Shaping an antibody against a 5-oxoprolinase subunit B family protein

An arginine on a helix, with charged tip and long, greasy stem, distinguishes this site on a 5-oxoprolinase subunit B family protein from Pseudomonadota. The binder is an antibody Fv, numbered sequentially along each chain. Every structure and outcome here is a computed prediction, not a laboratory measurement.

Target sequence: ICIRDRGKTIEIPVDYGGEYATDLPALCDLSGLSDREVVRIHHEATYRVFALGSAPGFGYLHGLDPRIYMPRKTVPSLKIPKGCVTIGGMQTGVAMLTGPNGWNSIGFATLEMFDPTLPSPAMMAPGDTVRFLPARIEL

Starting antibody: VH: QVQLVQSGAEVKKPGSSVKVSCKASGGTFRDLTISWVRQAPGQGLEWMGRIKPRRGKTNYAQKFQGRVTITADESTSTAYMELSSLRSEDTAVYYCASEEDLTYDDFEPKEIWGQGTMVTVSS VL: DIQMTQSPSSLSASVGDRVTITCRASQGVNSNLAWYQQKPGKAPKLLIYDASSLQTGVPSRFSGSGSGTDFTFTISSLQPEDIATYYCQQQRDEVRTFGGGTKVEIK

Predicted starting complex, target first:
């Protein structure tokens, strides 16, 4: 029986809070936590890429702490920018397309996670480990 | 370390305006949030408003909406609070306070207060 | 704006006594609640953030608890240097609100 190698580790710089964290107040209300507690819990966790989504480079990330689970919006926001760091149910991810989106935005990542000029265009692959590194925390 | 130095005491007539300055040194001005708080003699603290210089975003308490204007000048690292249509009940010490953006390795608030500026409104 | 009701407005206690101050918010503020100490003639000083987290350098006799709408600030053993007025402040909204304050005196 071969022992499979673990996937690679991807570190994503995130600007938490600020103008793109439009759902952070609602997450705080739902969880009963302060905004800085939510940010600490989200960034300190280690995530695994469970599957890729239909959007180029989008990964469904598992490992979200149950204290900050948040259901997808029943009425999606009309426009969530590409790069938003989001929570949808028990999963987190980085939006890869600007547009309508029911996930809950708590921050922003500028790192390009899809480059069609590379042999492996998507940065994330199933089994990879993801960590979010706060580049800025603007609350 | 951030330090905040405010402009000197002022005496104003009713109906006029006052503009108090708050000069920041140390730290990075655009990464601060500057709040304004006043305290009438013998009274409690009253939050007036704040500015985030990076984007110029302001928030004002309902009581002061329409009378207060908070601005920031990055070139001089100075925030300003202007209160118009002054009345005798606006007599107070006016404080500025700053809070830095958090860093991933230190989530403790970094809050610094200015020395306060006495504004007296009398005829 | 969220209103903060702080009680009592003043209190008098002996050195060594346990002192308790409460704040109630007009709507839920989660754990976004700070406690400030202000001595006469000085700017306020932040003691506690996120309802229960102590600032570095603040003595362990100070504590805070609560979430949602009801919050408590405690001095476990009052010291002479604790004579001050104490304020809660909700920080859930971008528009902050202070409580009315509690003046603490020594008998």
């Amino acid at each position: 029986i071969c022992i499979r190698d673990r996937g690679k580790t991807i570190e994503i710089p995130v600007d938490y809070g600020g103008e793109y964290a439009t759902d952070l107040p609602a997450l705080c209300d739902l969880s009963g936590l302060s905004d800085r507690e939510v940010v600490r819990i989200h960034h300190e966790a280690t995530y695994r890429v469970f599957a890729l989504g239909s959007a180029p480079g989008f990964g469904y990330l598992h490992g979200l702490d149950p204290r900050i689970y948040m259901p997808r919006k029943t009425v999606p926001s009309l426009k969530i920018p590409k790069g938003c760091v989001t929570i949808g149910g028990m999963q987190t991810g980085v939006a890869m397309l600007t547009g309508p989106n029911g996930w809950n935005s708590i921050g922003f990542a500028t790192l390009e996670m899809f480059d069609p000029t590379l042999p492996s265009p998507a940065m994330m692959a199933p089994g990879d480990t993801v960590r979010f590194l706060p580049a800025r925390i603007e609350l | 370390q951030v330090q905040l130095v405010q402009s000197g005491a002022e005496v104003k007539k009713p109906g006029s305006s006052v503009k108090v300055s708050c000069k920041a040194s140390g730290g990075t001005f655009r990464d601060l949030t500057i709040s304004w708080v006043r305290q009438a003699p013998g009274q409690g603290l009253e939050w007036m408003g704040r500015i985030k210089p990076r984007r110029g975003k302001t928030n004002y308490a309902q009581k002061f909406q329409g009378r207060v204007t908070i601005t920031a000048d990055e070139s001089t690292s100075t925030a300003y609070m202007e209160l118009s249509s002054l009345r005798s009940e606006d007599t107070a010490v006016y404080y500025c306070a700053s809070e830095e953006d958090l860093t991933y390795d230190d989530f403790e608030p970094k809050e610094i207060w200015g020395q306060g500026t006495m504004v007296t409104v009398s005829s | 704006d969220i209103q903060m009701t702080q009680s009592p407005s003043s209190l008098s206690a002996s050195v060594g006594d346990r002192v308790t101050i409460t704040c109630r918010a007009s709507q839920g503020v989660n754990s976004n609640l700070a406690w400030y100490q202000q001595k006469p003639g000085k700017a306020p000083k932040l003691l506690i953030y996120d309802a229960s987290s102590l600032q570095t350098g603040v003595p362990s006799r100070f504590s805070g608890s609560g979430s949602g709408t009801d919050f408590t600030f405690t001095i476990s053993s009052l010291q002479p240097e604790d004579i001050a007025t104490y304020y809660c402040q909700q920080q859930r909204d971008e528009v902050r609100t202070f409580g009315g304050g509690t003046k603490v005196e020594i008998k």

That arginine, target Arg36, meets both antibody chains. The heavy chain also reaches the target's Pro134 to Leu139 stretch, while the light chain covers Cys28 to Ser34. Each round mutates the baseline, the best design so far.

Heavy-chain Arg55 forms salt bridges with target Glu19 and Glu138; heavy-chain Leu102 rests against Arg36 and Ile137, sharing a backbone hydrogen bond with the latter. Does Arg55→Tyr/Leu102→Pro gain or lose predicted affinity? Neither; it stays about level, and the baseline stands. Tyr55 hydrogen-bonds to Glu138. Pro102 lacks that backbone bond but touches Arg36, Ile137 and Leu139, so added packing may offset lost polar contacts.

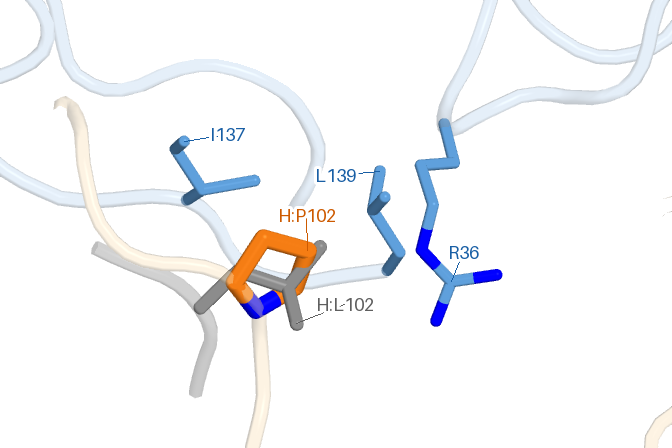
Heavy-chain Leu102→Pro beside Arg36, Ile137 and Leu139, with the old side chain gray, the new one orange and target residues blue. Dashes in these pictures mark polar contacts in a single prediction; a bond that most other predictions lack is treated as absent in the text.

Heavy-chain Asp101 pairs with target Arg136 and touches Ile137, while light-chain framework Tyr49 leans on Arg36. Should we expect Asp101→Thr/Tyr49→Val to leave binding intact or change it? Change it, for the worse, so neither is kept. No reliable pose emerges. Losing the charge or shrinking the cover over Arg36 could be responsible.

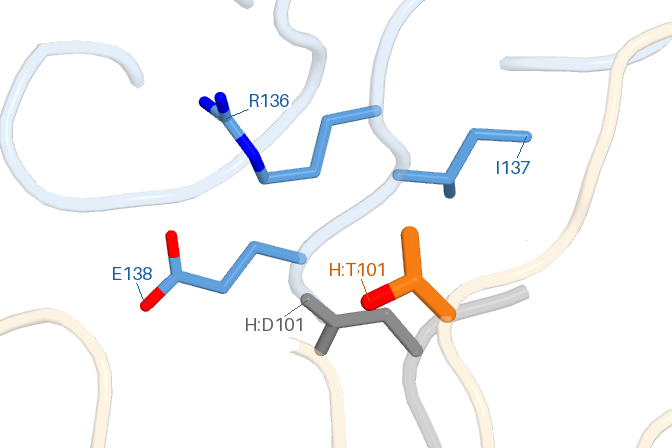
Heavy-chain Asp101→Thr near target Arg136, Ile137 and Glu138.

Heavy-chain Asp31 pairs with target Arg136, heavy-chain Tyr104 lies against Pro134, and light-chain Arg96 makes no lasting contact. What is the expected outcome of Asp31→Asn/Tyr104→Arg/Arg96→Trp? Binding likely improves, and all three enter the baseline. Arg104 reaches Leu133 as well as Pro134, while Asn31 and Trp96 make no lasting contact. Arginine's long stem may suit this nonpolar strand, though the credit cannot be divided.

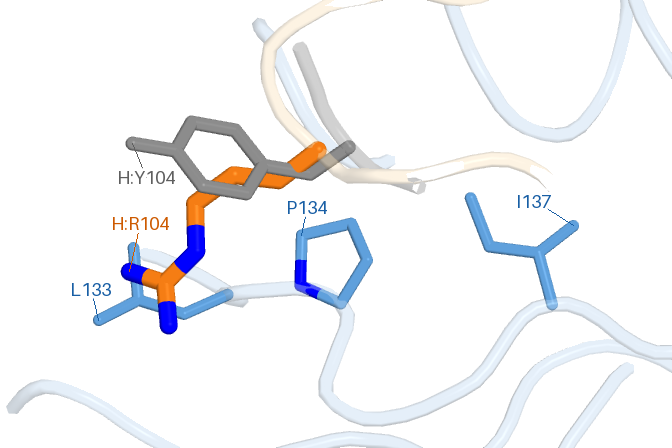
Heavy-chain Tyr104→Arg near target Leu133, Pro134 and Ile137.

Heavy-chain Thr103 grazes target Ile137. Light-chain Asp50 pairs with Arg36 and hydrogen-bonds to Ser34, close to the like-charged Glu37. Does Thr103→Tyr/Asp50→Trp raise or lower predicted affinity? It lowers it sharply and is dropped. The placement becomes uncertain. Tryptophan removes the repulsion from Glu37 but also a counter-charge for Arg36, and either new ring might crowd the interface.

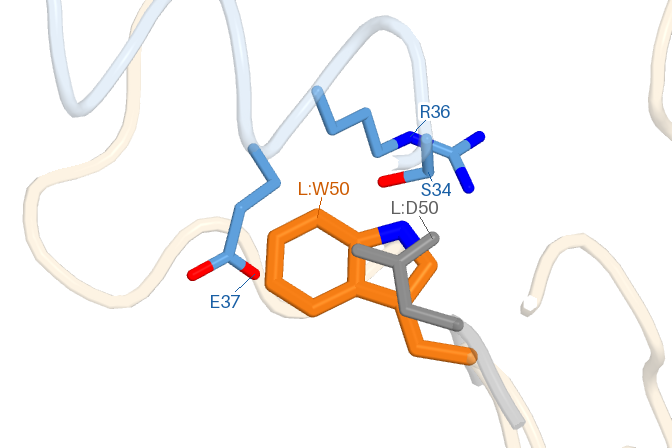
Light-chain Asp50→Trp beside target Ser34, Arg36 and Glu37.

Neither heavy-chain Thr33 nor light-chain Asp93 touches the target consistently. Should Thr33→Ser/Asp93→Ser alter predicted binding? Yes, for the better, and both carry forward. The serines make no lasting contact either, but heavy-chain Arg54 gains a salt bridge to target Glu138. The effect may be indirect, since contacts at the mutated positions do not explain it.

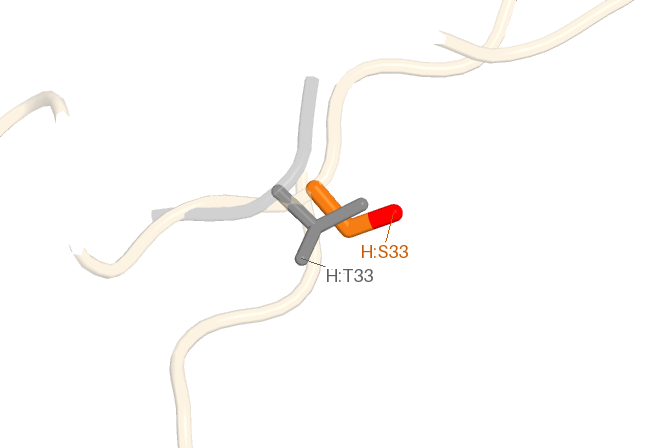
Heavy-chain Thr33→Ser, with no target residue close enough to draw.

Heavy-chain Arg55 pairs with target Glu19 and Glu138. Light-chain Asn30 hydrogen-bonds to Asp29 and touches Gly32, while light-chain Arg92 forms a salt bridge with Asp29. What outcome is expected from Arg55→Tyr/Asn30→Leu/Arg92→Tyr? Binding is likely much impaired, and the baseline stays. No dependable pose is found. Tyr55 was tolerated in the first round, so suspicion falls on replacing both partners of Asp29.

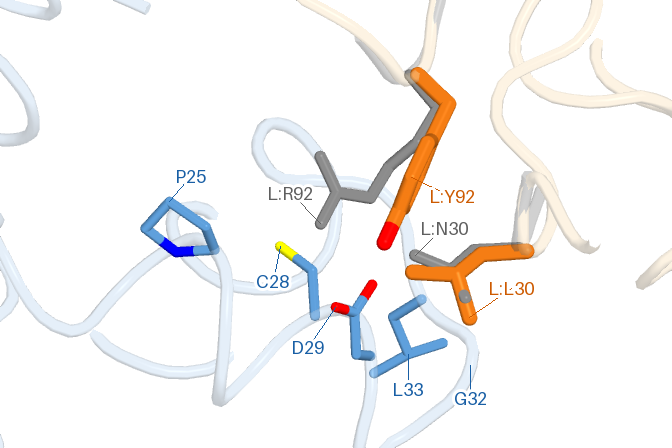
Light-chain Asn30→Leu/Arg92→Tyr, laid onto the earlier design's pose near target Cys28, Asp29 and Gly32.

On the heavy chain, Arg54 pairs with target Glu138, Thr103 brushes Ile137, and Phe107 nestles among Arg36, Val39, Arg40, His43 and Ile137. Does Arg54→Tyr/Thr103→Phe/Phe107→Trp gain or lose modelled affinity? It loses a great deal and is discarded. The complex has no settled arrangement. Extra bulk between helix and strand is a plausible cause, as is the missing Arg54 charge.

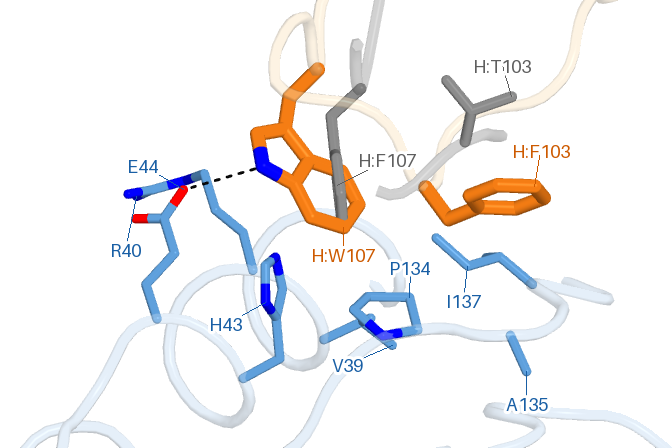
Heavy-chain Phe107→Trp/Thr103→Phe near target Val39, Arg40, His43 and Ile137.

Heavy-chain Phe107 also makes a backbone hydrogen bond to target Arg36, which heavy-chain Pro109 touches. Should we expect Phe107→Trp/Pro109→Tyr to preserve binding or change it? Change it, much for the worse, so the baseline holds. Trp107 reaches Pro134 but loses Arg36. Tyr109 touches Arg36, while light-chain Tyr49 no longer does. The larger rings appear to disturb the fit around this arginine.

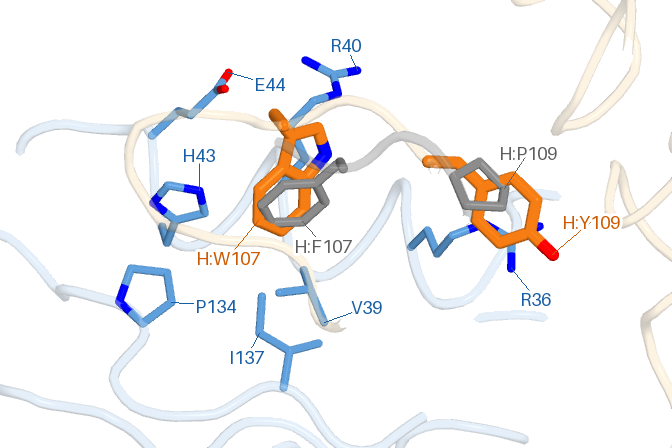
Heavy-chain Phe107→Trp/Pro109→Tyr near target Arg36, Arg40, Pro134 and Ile137.

With heavy-chain Pro109 against target Arg36 and light-chain Arg92 paired with Asp29, what is the forecast for Pro109→Phe/Arg92→Ile? Binding is likely far weaker, and neither is retained. The antibody cannot be placed with confidence. Proline may help shape its loop, and isoleucine offers nothing to a carboxylate; either loss could matter.

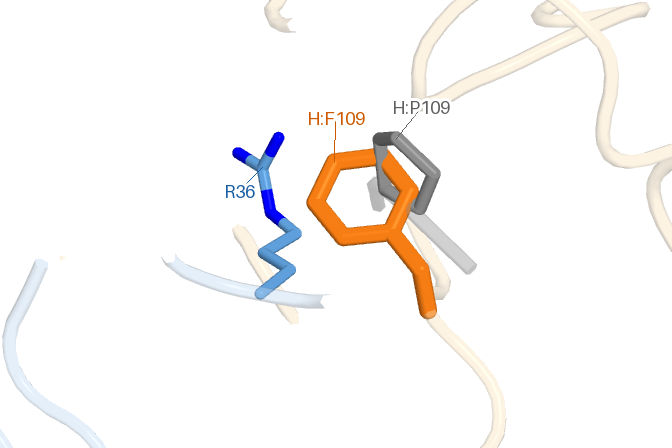
Heavy-chain Pro109→Phe beside target Arg36.

Heavy-chain Leu102 touches target Arg36 and Ile137, heavy-chain Pro109 touches Arg36, and light-chain Asn30 bonds to Asp29. Does Leu102→Glu/Pro109→Tyr/Asn30→Asp raise or lower computed affinity? It lowers it steeply and is set aside. No trustworthy pose results. Glu102 would put charge against nonpolar Ile137, Asp30 could repel Asp29, and Tyr109 again replaces the proline.

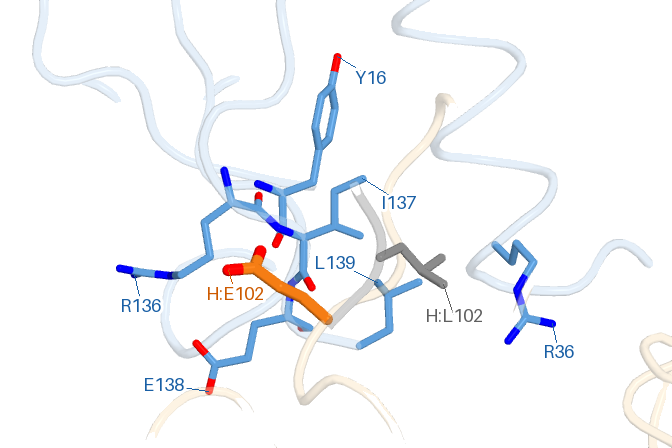
Heavy-chain Leu102→Glu, laid onto the earlier design's pose near target Arg36, Ile137 and Leu139.

Heavy-chain Phe107 sits between the target's helix and strand, and light-chain Arg92 pairs with Asp29. Should Phe107→Trp/Arg92→Tyr leave predicted binding intact? No, it worsens greatly, and the baseline remains. Yet Trp107 keeps phenylalanine's contacts, and Tyr92 touches and hydrogen-bonds to Asp29. A neutral bond may be a poor substitute for the salt bridge, or tryptophan may fit less comfortably than its contacts suggest.

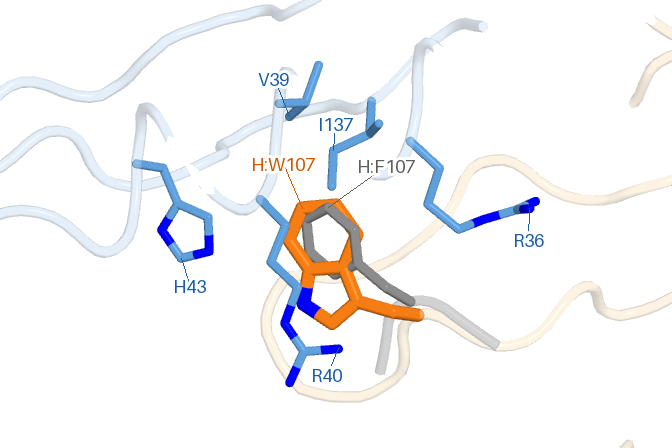
Heavy-chain Phe107→Trp among target Arg36, Val39, Arg40, His43 and Ile137.

Heavy-chain Arg104 lies along target Leu133 and Pro134, now also bonding to the Pro134 backbone, while heavy-chain Phe107 has Val39 and His43 among its neighbors. What is expected of Arg104→Trp/Phe107→Tyr? Binding is likely severely impaired, and both are dropped. Trp104 retains only its packing against Pro134. Tyr107 hydrogen-bonds to His43 but loses Val39. The new bond apparently fails to repay the lost contacts.

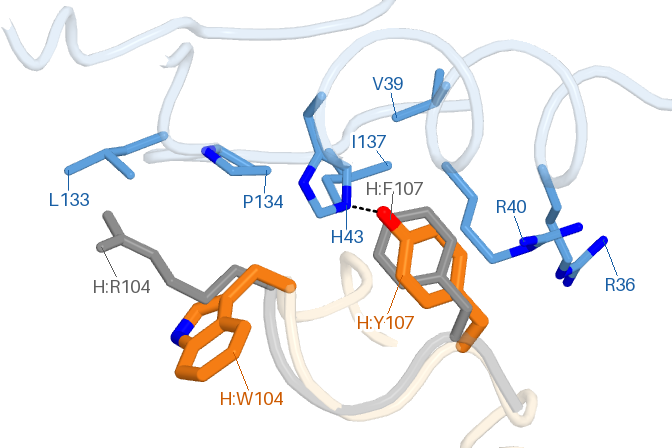
Heavy-chain Arg104→Trp/Phe107→Tyr near target Val39, His43, Leu133 and Pro134.

Light-chain Asn30 bonds to target Asp29, and light-chain Asp50 engages Ser34 and Arg36. Does Asn30→Tyr/Asp50→Leu gain or lose predicted affinity? It loses heavily, leaving the baseline unchanged. The pose is unresolved. Leucine can replace neither of aspartate's polar interactions, and tyrosine may be too large for asparagine's place.

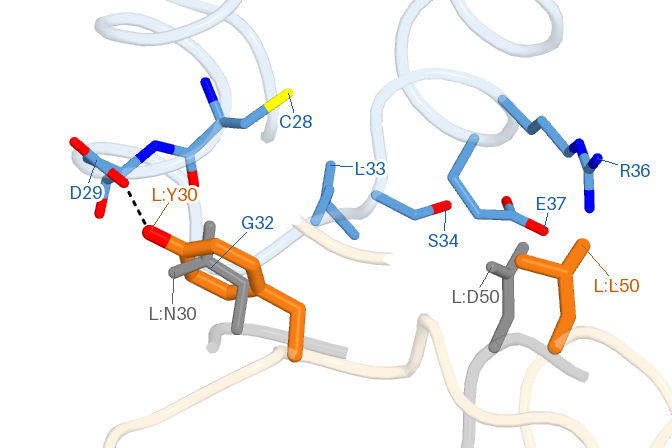
Light-chain Asn30→Tyr/Asp50→Leu near target Asp29, Ser34, Arg36 and Glu37.

Heavy-chain Leu32 has no lasting target contact, and light-chain Asn32 rests against Ser34. Should we expect Leu32→Tyr/Asn32→Thr to leave binding intact or change it? Change it, for the better, and both join the baseline. Tyr32 lies against Glu138 and Leu139 and hydrogen-bonds to the Leu139 backbone. Thr32 only skims Ser34, but light-chain Asn30 gains packing against Cys28 and Leu33. These additions may outweigh the loss of heavy-chain salt bridges from Arg54 to Glu138 and Arg55 to Glu19.

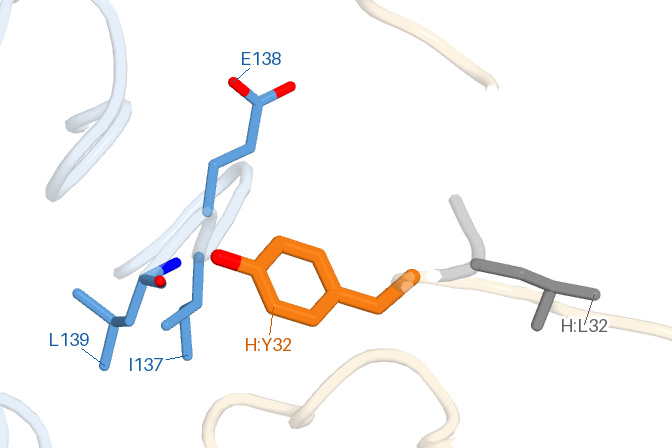
Heavy-chain Leu32→Tyr beside target Ile137, Glu138 and Leu139.

This is the best design overall, carrying heavy-chain Asp31→Asn/Leu32→Tyr/Thr33→Ser/Tyr104→Arg and light-chain Asn32→Thr/Asp93→Ser/Arg96→Trp. Its predicted binding is far better than at the start, with moderate confidence in the modelled interface.

Final antibody: VH: QVQLVQSGAEVKKPGSSVKVSCKASGGTFRNYSISWVRQAPGQGLEWMGRIKPRRGKTNYAQKFQGRVTITADESTSTAYMELSSLRSEDTAVYYCASEEDLTRDDFEPKEIWGQGTMVTVSS VL: DIQMTQSPSSLSASVGDRVTITCRASQGVNSTLAWYQQKPGKAPKLLIYDASSLQTGVPSRFSGSGSGTDFTFTISSLQPEDIATYYCQQQRSEVWTFGGGTKVEIK

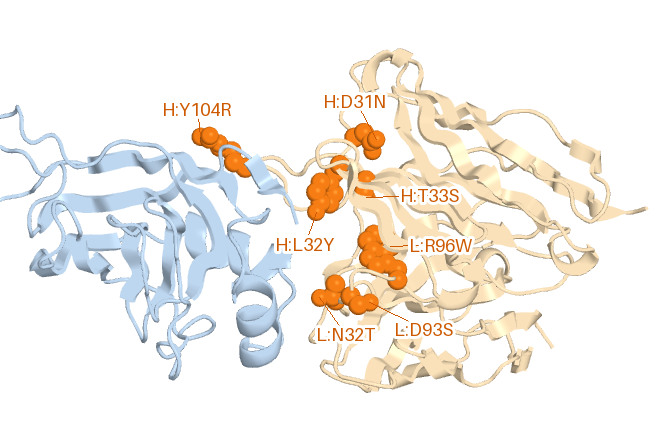
The whole final complex, with the target pale blue, the antibody pale orange and side chains that differ from the start as orange spheres.

The predictions favor surrounding target Arg36 with acids for its charge, heavy-chain Glu99 and light-chain Asp50, and with packing from heavy-chain Leu102, Phe107 and Pro109 and light-chain Tyr49. Phenylalanine suits the space bounded by Val39, Arg40, His43 and Ile137. Target Asp29 appears to want a hydrogen-bond donor and a positive charge, supplied by light-chain Asn30 and Arg92. Near the target's end, the favored design has heavy-chain Arg104 along Leu133 and Pro134, with heavy-chain Tyr32 and Lys52 bonding to the Leu139 backbone. Salt bridges to Glu19, Arg136 and Glu138 seem more negotiable.

The predictions argue against larger rings at heavy-chain 103, 107 and 109, an acid at heavy-chain 102, and replacing light-chain Asn30, Asp50 or Arg92 with nonpolar or aromatic residues. Because these mutations all came in combinations, each warning remains an inference.